A binder to this site on the DUF192 domain-containing protein from Alcaligenaceae has to cover aromatic and aliphatic side chains, most of them on loops, while accommodating the charged groups and exposed backbone that lie among them. All structures and binding outcomes described here are computed rather than measured.

Target sequence: MGGHPVQAEYAATPEALREGLMHRTALAADAGMLFELGEPDIHCFWMKNTLIPLSIAFIGRDGRIVDIQDMQPRSLEPHCPTAPATQALEMNQGWFARAGVRAGDRVTR

The starting binder is a 115-residue nanobody: QLQLVESGGGLVQAGGSMRLSCAASRNIVDYVVGWHRQAPGKQRELVAKIFFDKTIYADSVKGRFTISRDNTKNTVYLQMNSLKVEDTAVYYCAAREPSINTTYWGQGTQVTVSS

Here is the predicted structure of the unmutated complex.
Amino acid sequence: MGGHPVQAEYAATPEALREGLMHRTALAADAGMLFELGEPDIHCFWMKNTLIPLSIAFIGRDGRIVDIQDMQPRSLEPHCPTAPATQALEMNQGWFARAGVRAGDRVTR
Amino acid sequence: QLQLVESGGGLVQAGGSMRLSCAASRNIVDYVVGWHRQAPGKQRELVAKIFFDKTIYADSVKGRFTISRDNTKNTVYLQMNSLKVEDTAVYYCAAREPSINTTYWGQGTQVTVSS
Repeated sequence: MGGHPVQAEYAATPEALREGLMHRTALAADAGMLFELGEPDIHCFWMKNTLIPLSIAFIGRDGRIVDIQDMQPRSLEPHCPTAPATQALEMNQGWFARAGVRAGDRVTR
Repeated sequence: QLQLVESGGGLVQAGGSMRLSCAASRNIVDYVVGWHRQAPGKQRELVAKIFFDKTIYADSVKGRFTISRDNTKNTVYLQMNSLKVEDTAVYYCAAREPSINTTYWGQGTQVTVSS
């Protein structure tokens, strides 16, 4: 991720995708969750039952970040990408800014 | 299982208006609901989505189409104005829970715009 390693849990099953990072009271500084969303689409997220502030990076089919949004704990505010995405990465809020990661950056596995 | 049933399609003259409805078999307040369309020989494309107060439109329909919802009727609408021949397609309703990669699809309704 922009030359900064992340320790992301991987969510691809319906149960994992629905649970996400809900009920977590903390994440390690470089820990996060990568959501496998399948077909390119506008995949919206929210912070229902999520207790810590997060940032989300929406990732397009080409492996580049579409946009990055900050999300408030327990909020039902919709967070939808500005263009179709196939994956999303959630990290502690502010992580992308501190790492210098922004829209257009390539996410490598 | 969520079931989605589209209605309101048909034949309309260019410049005309038409409203599509998508009735859901249960409450969809927590779903991202949208309309897609597929013209003959083309891939299915997004037309509009709605999730709470957020609406999203394809550039080709901005200013002409409006998506709305009535949660008391579990129904989402697509108001289509200033229709063009290129809007001819089968229109599908789709719904998905946030963060989930499984989509429920309706069977589609044909919209044909004649010149």

Residues are numbered sequentially along each chain, without an antibody numbering scheme. The binder's CDR1 and CDR2 lie against the target around Cys44, Trp46 and Pro78, while CDR3 extends toward a helix carrying Leu17 and Arg18. Each candidate is made from, and compared with, the best design so far, called the template.

If the binder is given Ile100Leu and Asn101Tyr, it will likely bind the target far worse. In the template's CDR3, Ile100 rests against target Leu17 and Arg18, while Asn101 contacts Leu17 and Leu37 and hydrogen-bonds to the Glu36 backbone. A tyrosine may be too large for that role, but the candidate has no reliable modelled pose, and the two effects cannot be separated.

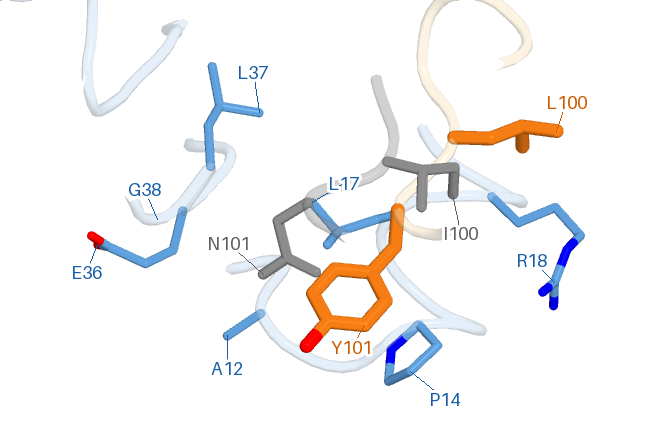
Ile100Leu and Asn101Tyr, with old side chains in gray and new ones in orange, near target Leu17, Arg18, Glu36 and Leu37 in blue. These views use one predicted model apiece and draw its polar contacts as dashes; some don't hold up in repeat predictions, and the text doesn't count them.

When Asn101Ile is introduced alone, the predicted complex is far weaker. Isoleucine might seem suited to target Leu17 and Leu37, but its side chain cannot hydrogen-bond to the Glu36 backbone. Its placement is uncertain, so the loss of that bond is only a plausible cause.

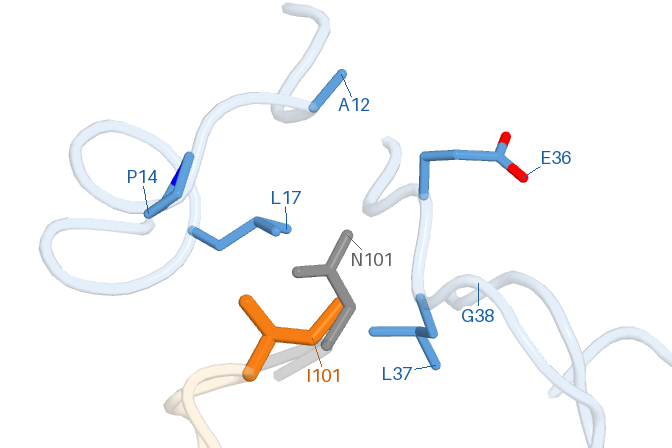
Asn101Ile beside target Leu17, Glu36 and Leu37.

With Lys54Met in CDR2, the binder is expected to bind much less tightly. Lys54 lies against target Pro78, a contact that methionine could in principle preserve. No dependable pose emerges, and the original contact does not explain so large a loss.

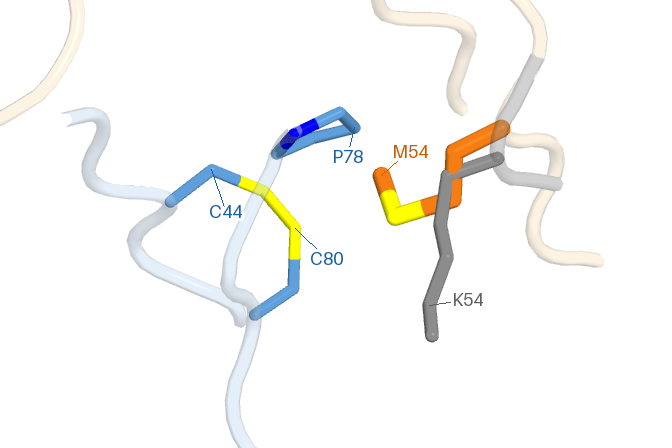
Lys54Met near target Cys44, Pro78 and Cys80.

The binder bearing Arg96Gln is predicted to hold the target about as well as the template, which is retained. Arg96 in CDR3 leans on target His43 and hydrogen-bonds to it, whereas glutamine only grazes Asp41, Ile42 and His43. Binder Lys49 also trades its packing against target Ile42 for a hydrogen bond to that residue's backbone. The arginine's contacts appear to bring little net benefit.

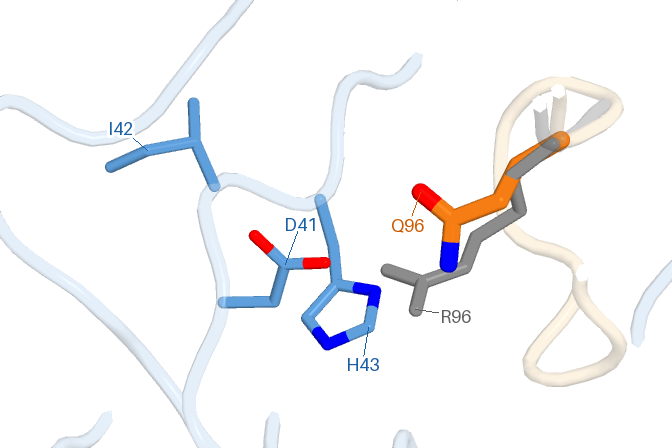
Arg96Gln alongside target Asp41, Ile42 and His43.

Together, Phe52Leu and Asn101Thr sharply lower predicted affinity. The first removes a CDR2 ring that covers target Trp46 and Pro78, and the second replaces the amide at the Glu36 backbone with a hydroxyl of shorter reach. Either could be responsible, and the new contacts cannot be assigned with confidence.

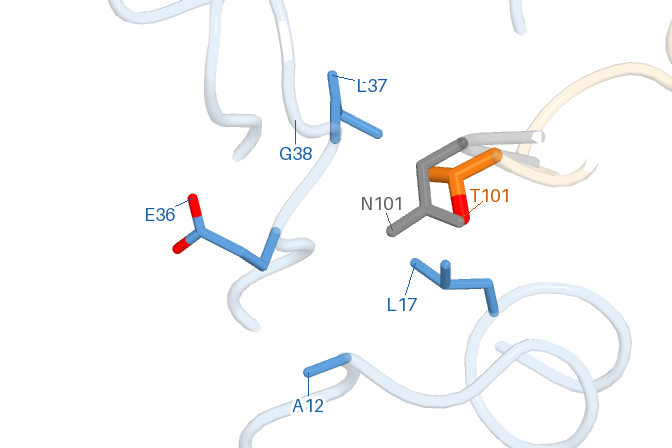
Asn101Thr near target Leu17, Glu36 and Leu37.

Given Phe51Tyr and Asn101Gly, the binder will likely bind far worse. Phe51 in CDR2 sits against target Cys44, Trp46 and Pro78, where an added hydroxyl may be hard to accommodate. Glycine at binder position 101 leaves no side chain for packing or hydrogen bonding. The pose is unreliable, and neither substitution can be singled out.

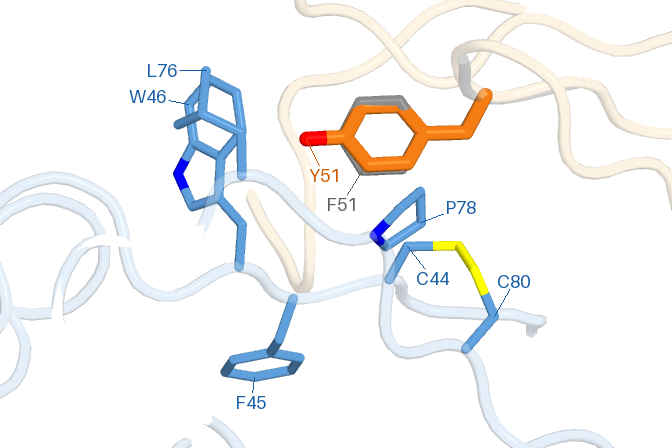
Phe51Tyr, laid onto the earlier design's pose, among target Cys44, Trp46 and Pro78.

When Phe51Leu is the only substitution, the modelled complex is far weaker. Leucine keeps the position hydrophobic, yet the binder no longer settles into a credible pose. This suggests that target Cys44, Trp46 and Pro78 call for the size and flat face of a phenyl ring.

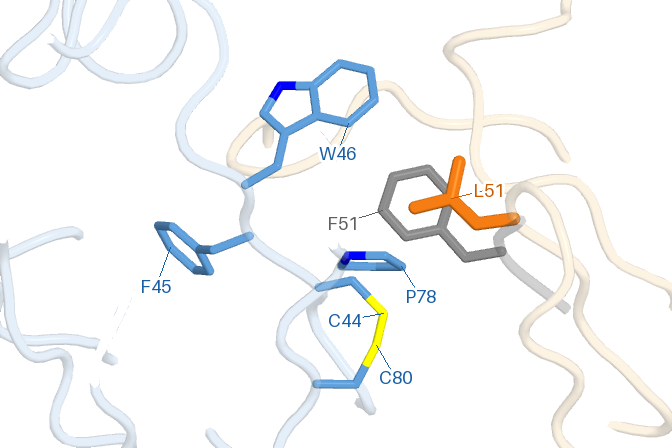
Phe51Leu facing target Cys44, Trp46 and Pro78.

With Phe52Val and Pro98Arg, the binder is expected to bind less tightly. Both original residues touch target Trp46, one from CDR2 and the other from CDR3. Valine offers less surface, and arginine puts a flexible, charged chain in place of a rigid ring. Poorer coverage of the tryptophan is possible, although the new geometry is uncertain.

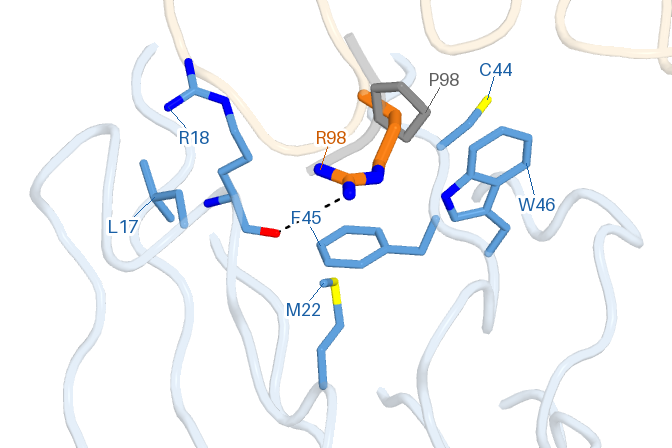
Pro98Arg near target Arg18, Phe45 and Trp46.

The binder bearing Asp30Glu and Pro98Val is predicted to hold the target less well than the template. Asp30 in CDR1, like Pro98, contacts target Trp46. Replacing proline may loosen the CDR3 backbone, but this candidate gives no trustworthy pose and does not distinguish that effect from the lengthening of the acid.

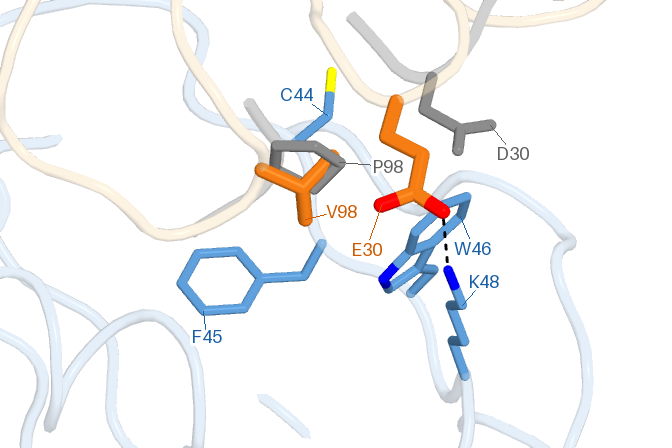
Asp30Glu and Pro98Val around target Phe45, Trp46 and Lys48.

The effect of Asn101Pro is a large drop in computed affinity. Proline lacks the amide that bonds to the target's Glu36 backbone, and it also restricts the conformation of CDR3. Either could explain why the binder cannot be placed reliably. The starting design is still the template.

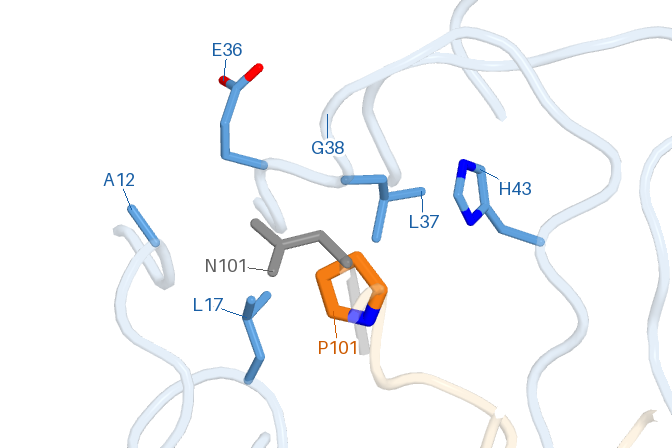
Asn101Pro beside target Leu17, Glu36 and Leu37.

If the binder is given Asp30Glu alone, it will likely bind the target better. Glutamate keeps the contact with target Trp46 and adds a salt bridge to Lys48, plausibly because the extra methylene brings the carboxylate within easier reach. This points to Pro98Val as the liability in the earlier pair. Glu30 is carried forward in the new template.

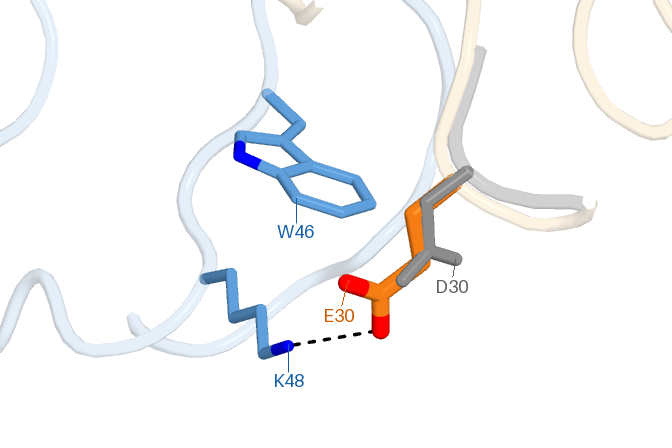
Asp30Glu with target Trp46 and Lys48.

When Thr103Tyr is introduced, the predicted complex is weaker. Thr103 in CDR3 has no persistent contact with the target, whereas tyrosine reaches Asp41 and hydrogen-bonds to it. Binder Lys49 again exchanges packing against target Ile42 for a bond to its backbone. These contacts do not readily explain the loss, and they show that an added hydrogen bond need not improve the prediction.

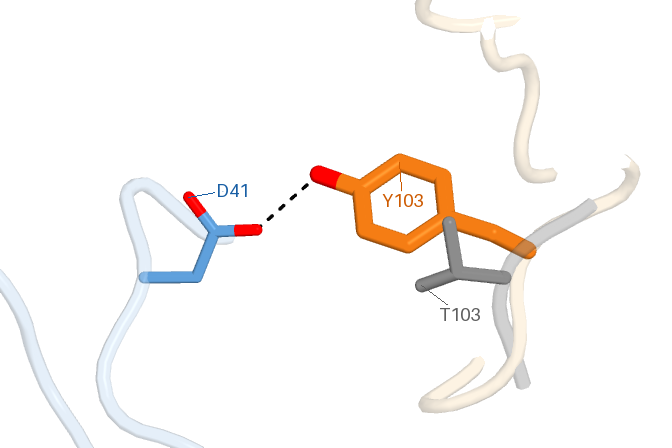
Thr103Tyr next to target Asp41.

With Phe52Tyr and Asn101Tyr, the binder is expected to bind much less tightly. One substitution adds a hydroxyl to the ring lying on target Trp46 and Pro78, and the other puts a bulky ring in place of the amide near Glu36. The pose is unresolved and the cause is not isolated, but the result matches every earlier replacement of Asn101.

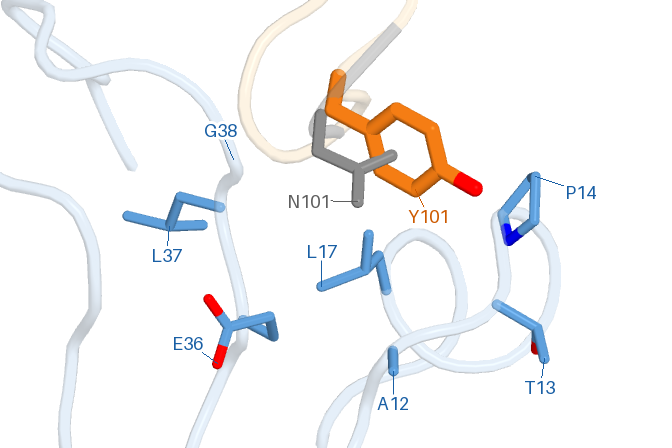
Asn101Tyr near target Pro14, Leu17, Glu36 and Leu37.

The binder bearing Ile100Val and Thr103Tyr is predicted to hold the target better than the template. Valine retains the contacts with target Leu17 and Arg18 and adds Pro14, while Tyr103 hydrogen-bonds to Asp41. Elsewhere, binder Glu97 gains packing against target Arg18, binder Lys49 makes the same exchange at Ile42, and binder Val32 loses contact with Cys44. Since Thr103Tyr alone is unfavorable, valine makes the difference in this pairing, perhaps because its smaller side chain seats CDR3 more snugly on the helix. Both substitutions enter the template.

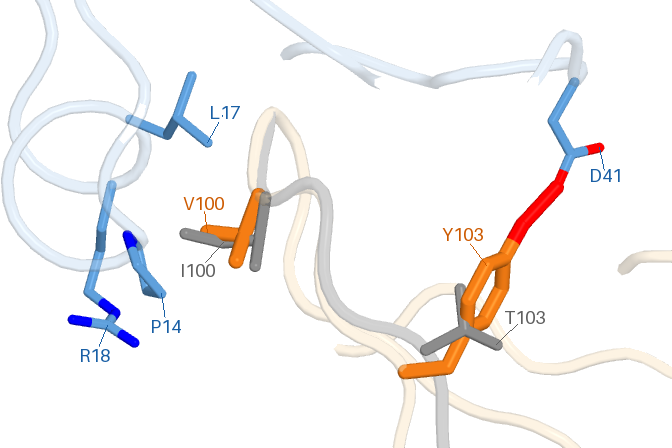
Ile100Val and Thr103Tyr with target Pro14, Leu17, Arg18 and Asp41.

Combining the reversion Glu30Asp with Ser99Gly lowers predicted affinity. Aspartate here keeps both the contact with target Trp46 and the salt bridge to Lys48, so that bridge does not strictly require glutamate. In CDR3, glycine preserves the main-chain hydrogen bond with target Cys44 but loses serine's bond to the Leu17 backbone and its packing against Phe35 and Phe45. Binder Asn101 gains a bond to the target's Ala12 backbone. The lost contacts suggest a cost at position 99, although the reversion may also contribute.

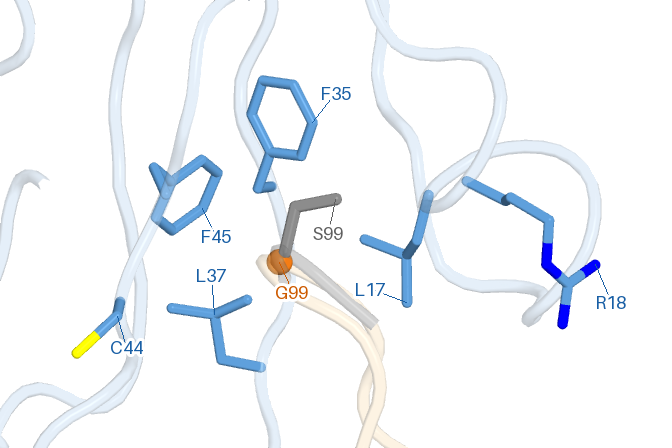
Ser99Gly among target Leu17, Phe35, Cys44 and Phe45.

Given Phe52Ser, the binder will likely bind the target worse. In the current template, Phe52 spans target Trp46, Leu76 and Pro78, whereas serine reaches only Pro78. The small polar side chain presumably leaves much of this hydrophobic patch uncovered.

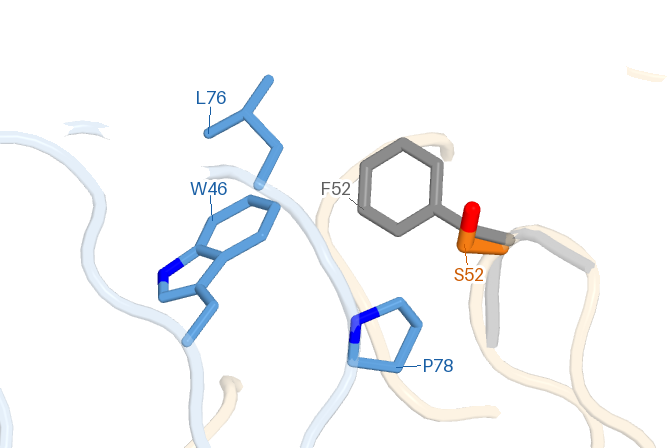
Phe52Ser opposite target Trp46, Leu76 and Pro78.

When Phe51Asn and Ser99Leu are introduced, the modelled complex is far weaker. Asparagine replaces the ring on target Cys44, Trp46 and Pro78 with a polar amide. Leucine cannot form serine's side-chain bond to the target's Leu17 backbone and may crowd Phe35 and Phe45. Both are plausible costs, but no reliable pose is available to assess them.

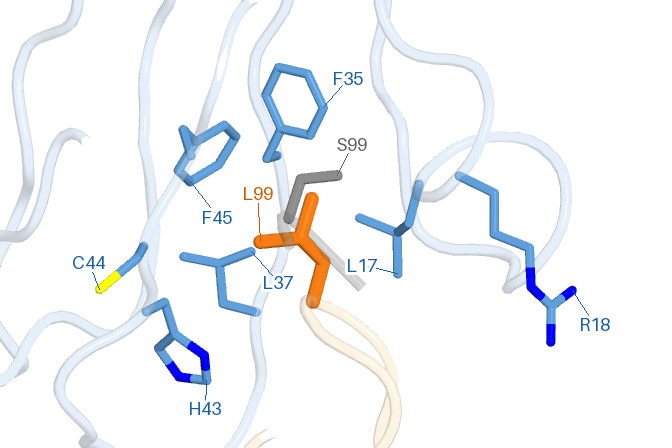
Ser99Leu near target Leu17, Phe35 and Phe45.

With Glu97Arg and Ser99Thr, the binder is expected to bind much less tightly. Glu97 in CDR3 forms a salt bridge with target Arg18, so reversing its charge probably introduces repulsion. Threonine keeps a hydroxyl but adds a methyl group near target Phe35 and Phe45, where room may be limited. The geometry is uncertain, as is each substitution's share of the loss.

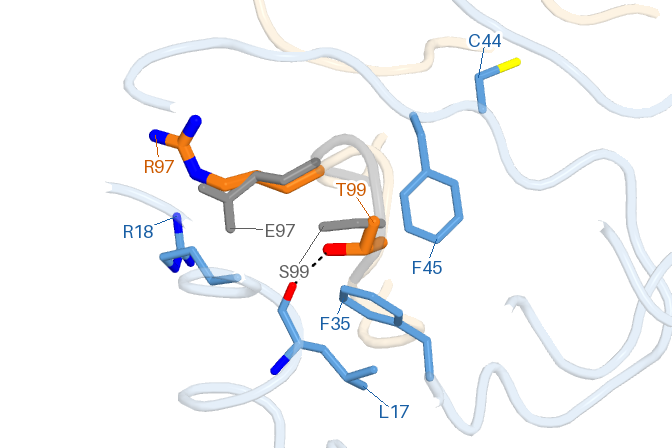
Glu97Arg and Ser99Thr near target Leu17, Arg18, Phe35 and Phe45.

The binder bearing Arg96Ser is predicted to hold the target far better than the template. Arg96 at this stage forms a salt bridge with target Asp41 in addition to its packing and hydrogen bond with His43, while serine makes no lasting target contact. However, binder Tyr103 now lies against His43, and binder Val32 regains its contact with Cys44. Removing the long side chain may let these residues settle onto the target. The neutral result for Arg96Gln is compatible with this reading, since glutamine is larger than serine and that candidate lacks Tyr103. Ser96 is kept.

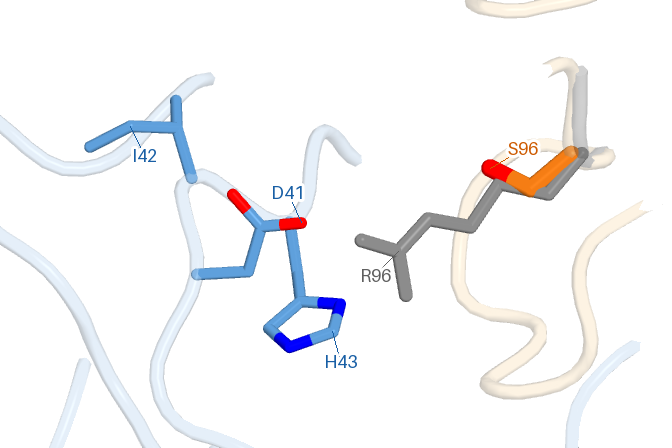
Arg96Ser alongside target Asp41, Ile42 and His43.

The best design overall carries Asp30Glu, Arg96Ser, Ile100Val and Thr103Tyr. Its interface is modelled with confidence, and it is predicted to bind far better than the starting nanobody.

Final sequence: QLQLVESGGGLVQAGGSMRLSCAASRNIVEYVVGWHRQAPGKQRELVAKIFFDKTIYADSVKGRFTISRDNTKNTVYLQMNSLKVEDTAVYYCAASEPSVNTYYWGQGTQVTVSS

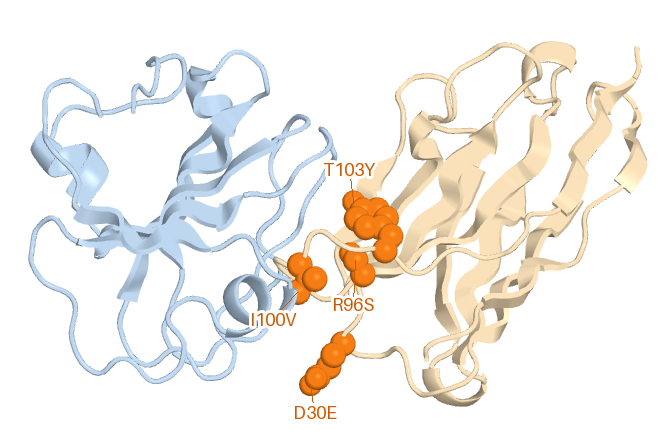
The final complex, with the target in pale blue, the binder in pale orange and the side chains that differ from the start as orange spheres.

The predictions favor a binder that covers the target's Trp46 and Pro78 region with aromatic rings and meets its exposed backbone with compact polar side chains. Binder Phe51 and Phe52 supply the rings, with Pro98 and Lys54 best retained nearby. Ser99 and Asn101 bond to the target backbone at Leu17, Cys44 and Glu36, and the evidence for keeping Asn101 is the more direct, since Ser99 is changed only in pairs. Complementary charges complete the interface, with binder Glu30, Lys49 and Glu97 facing target Lys48, Asp41 and Arg18, respectively.

Within CDR3, the predictions prefer valine at position 100 against the helix and a small serine at position 96, both in the presence of Tyr103, which is unfavorable when added alone. They disfavor smaller, nonaromatic residues at binder positions 51 and 52, methionine at position 54 and every tested replacement of Asn101. On the less direct evidence of paired substitutions, they also argue against replacing Pro98, changing the size of Ser99 or reversing the charge of Glu97.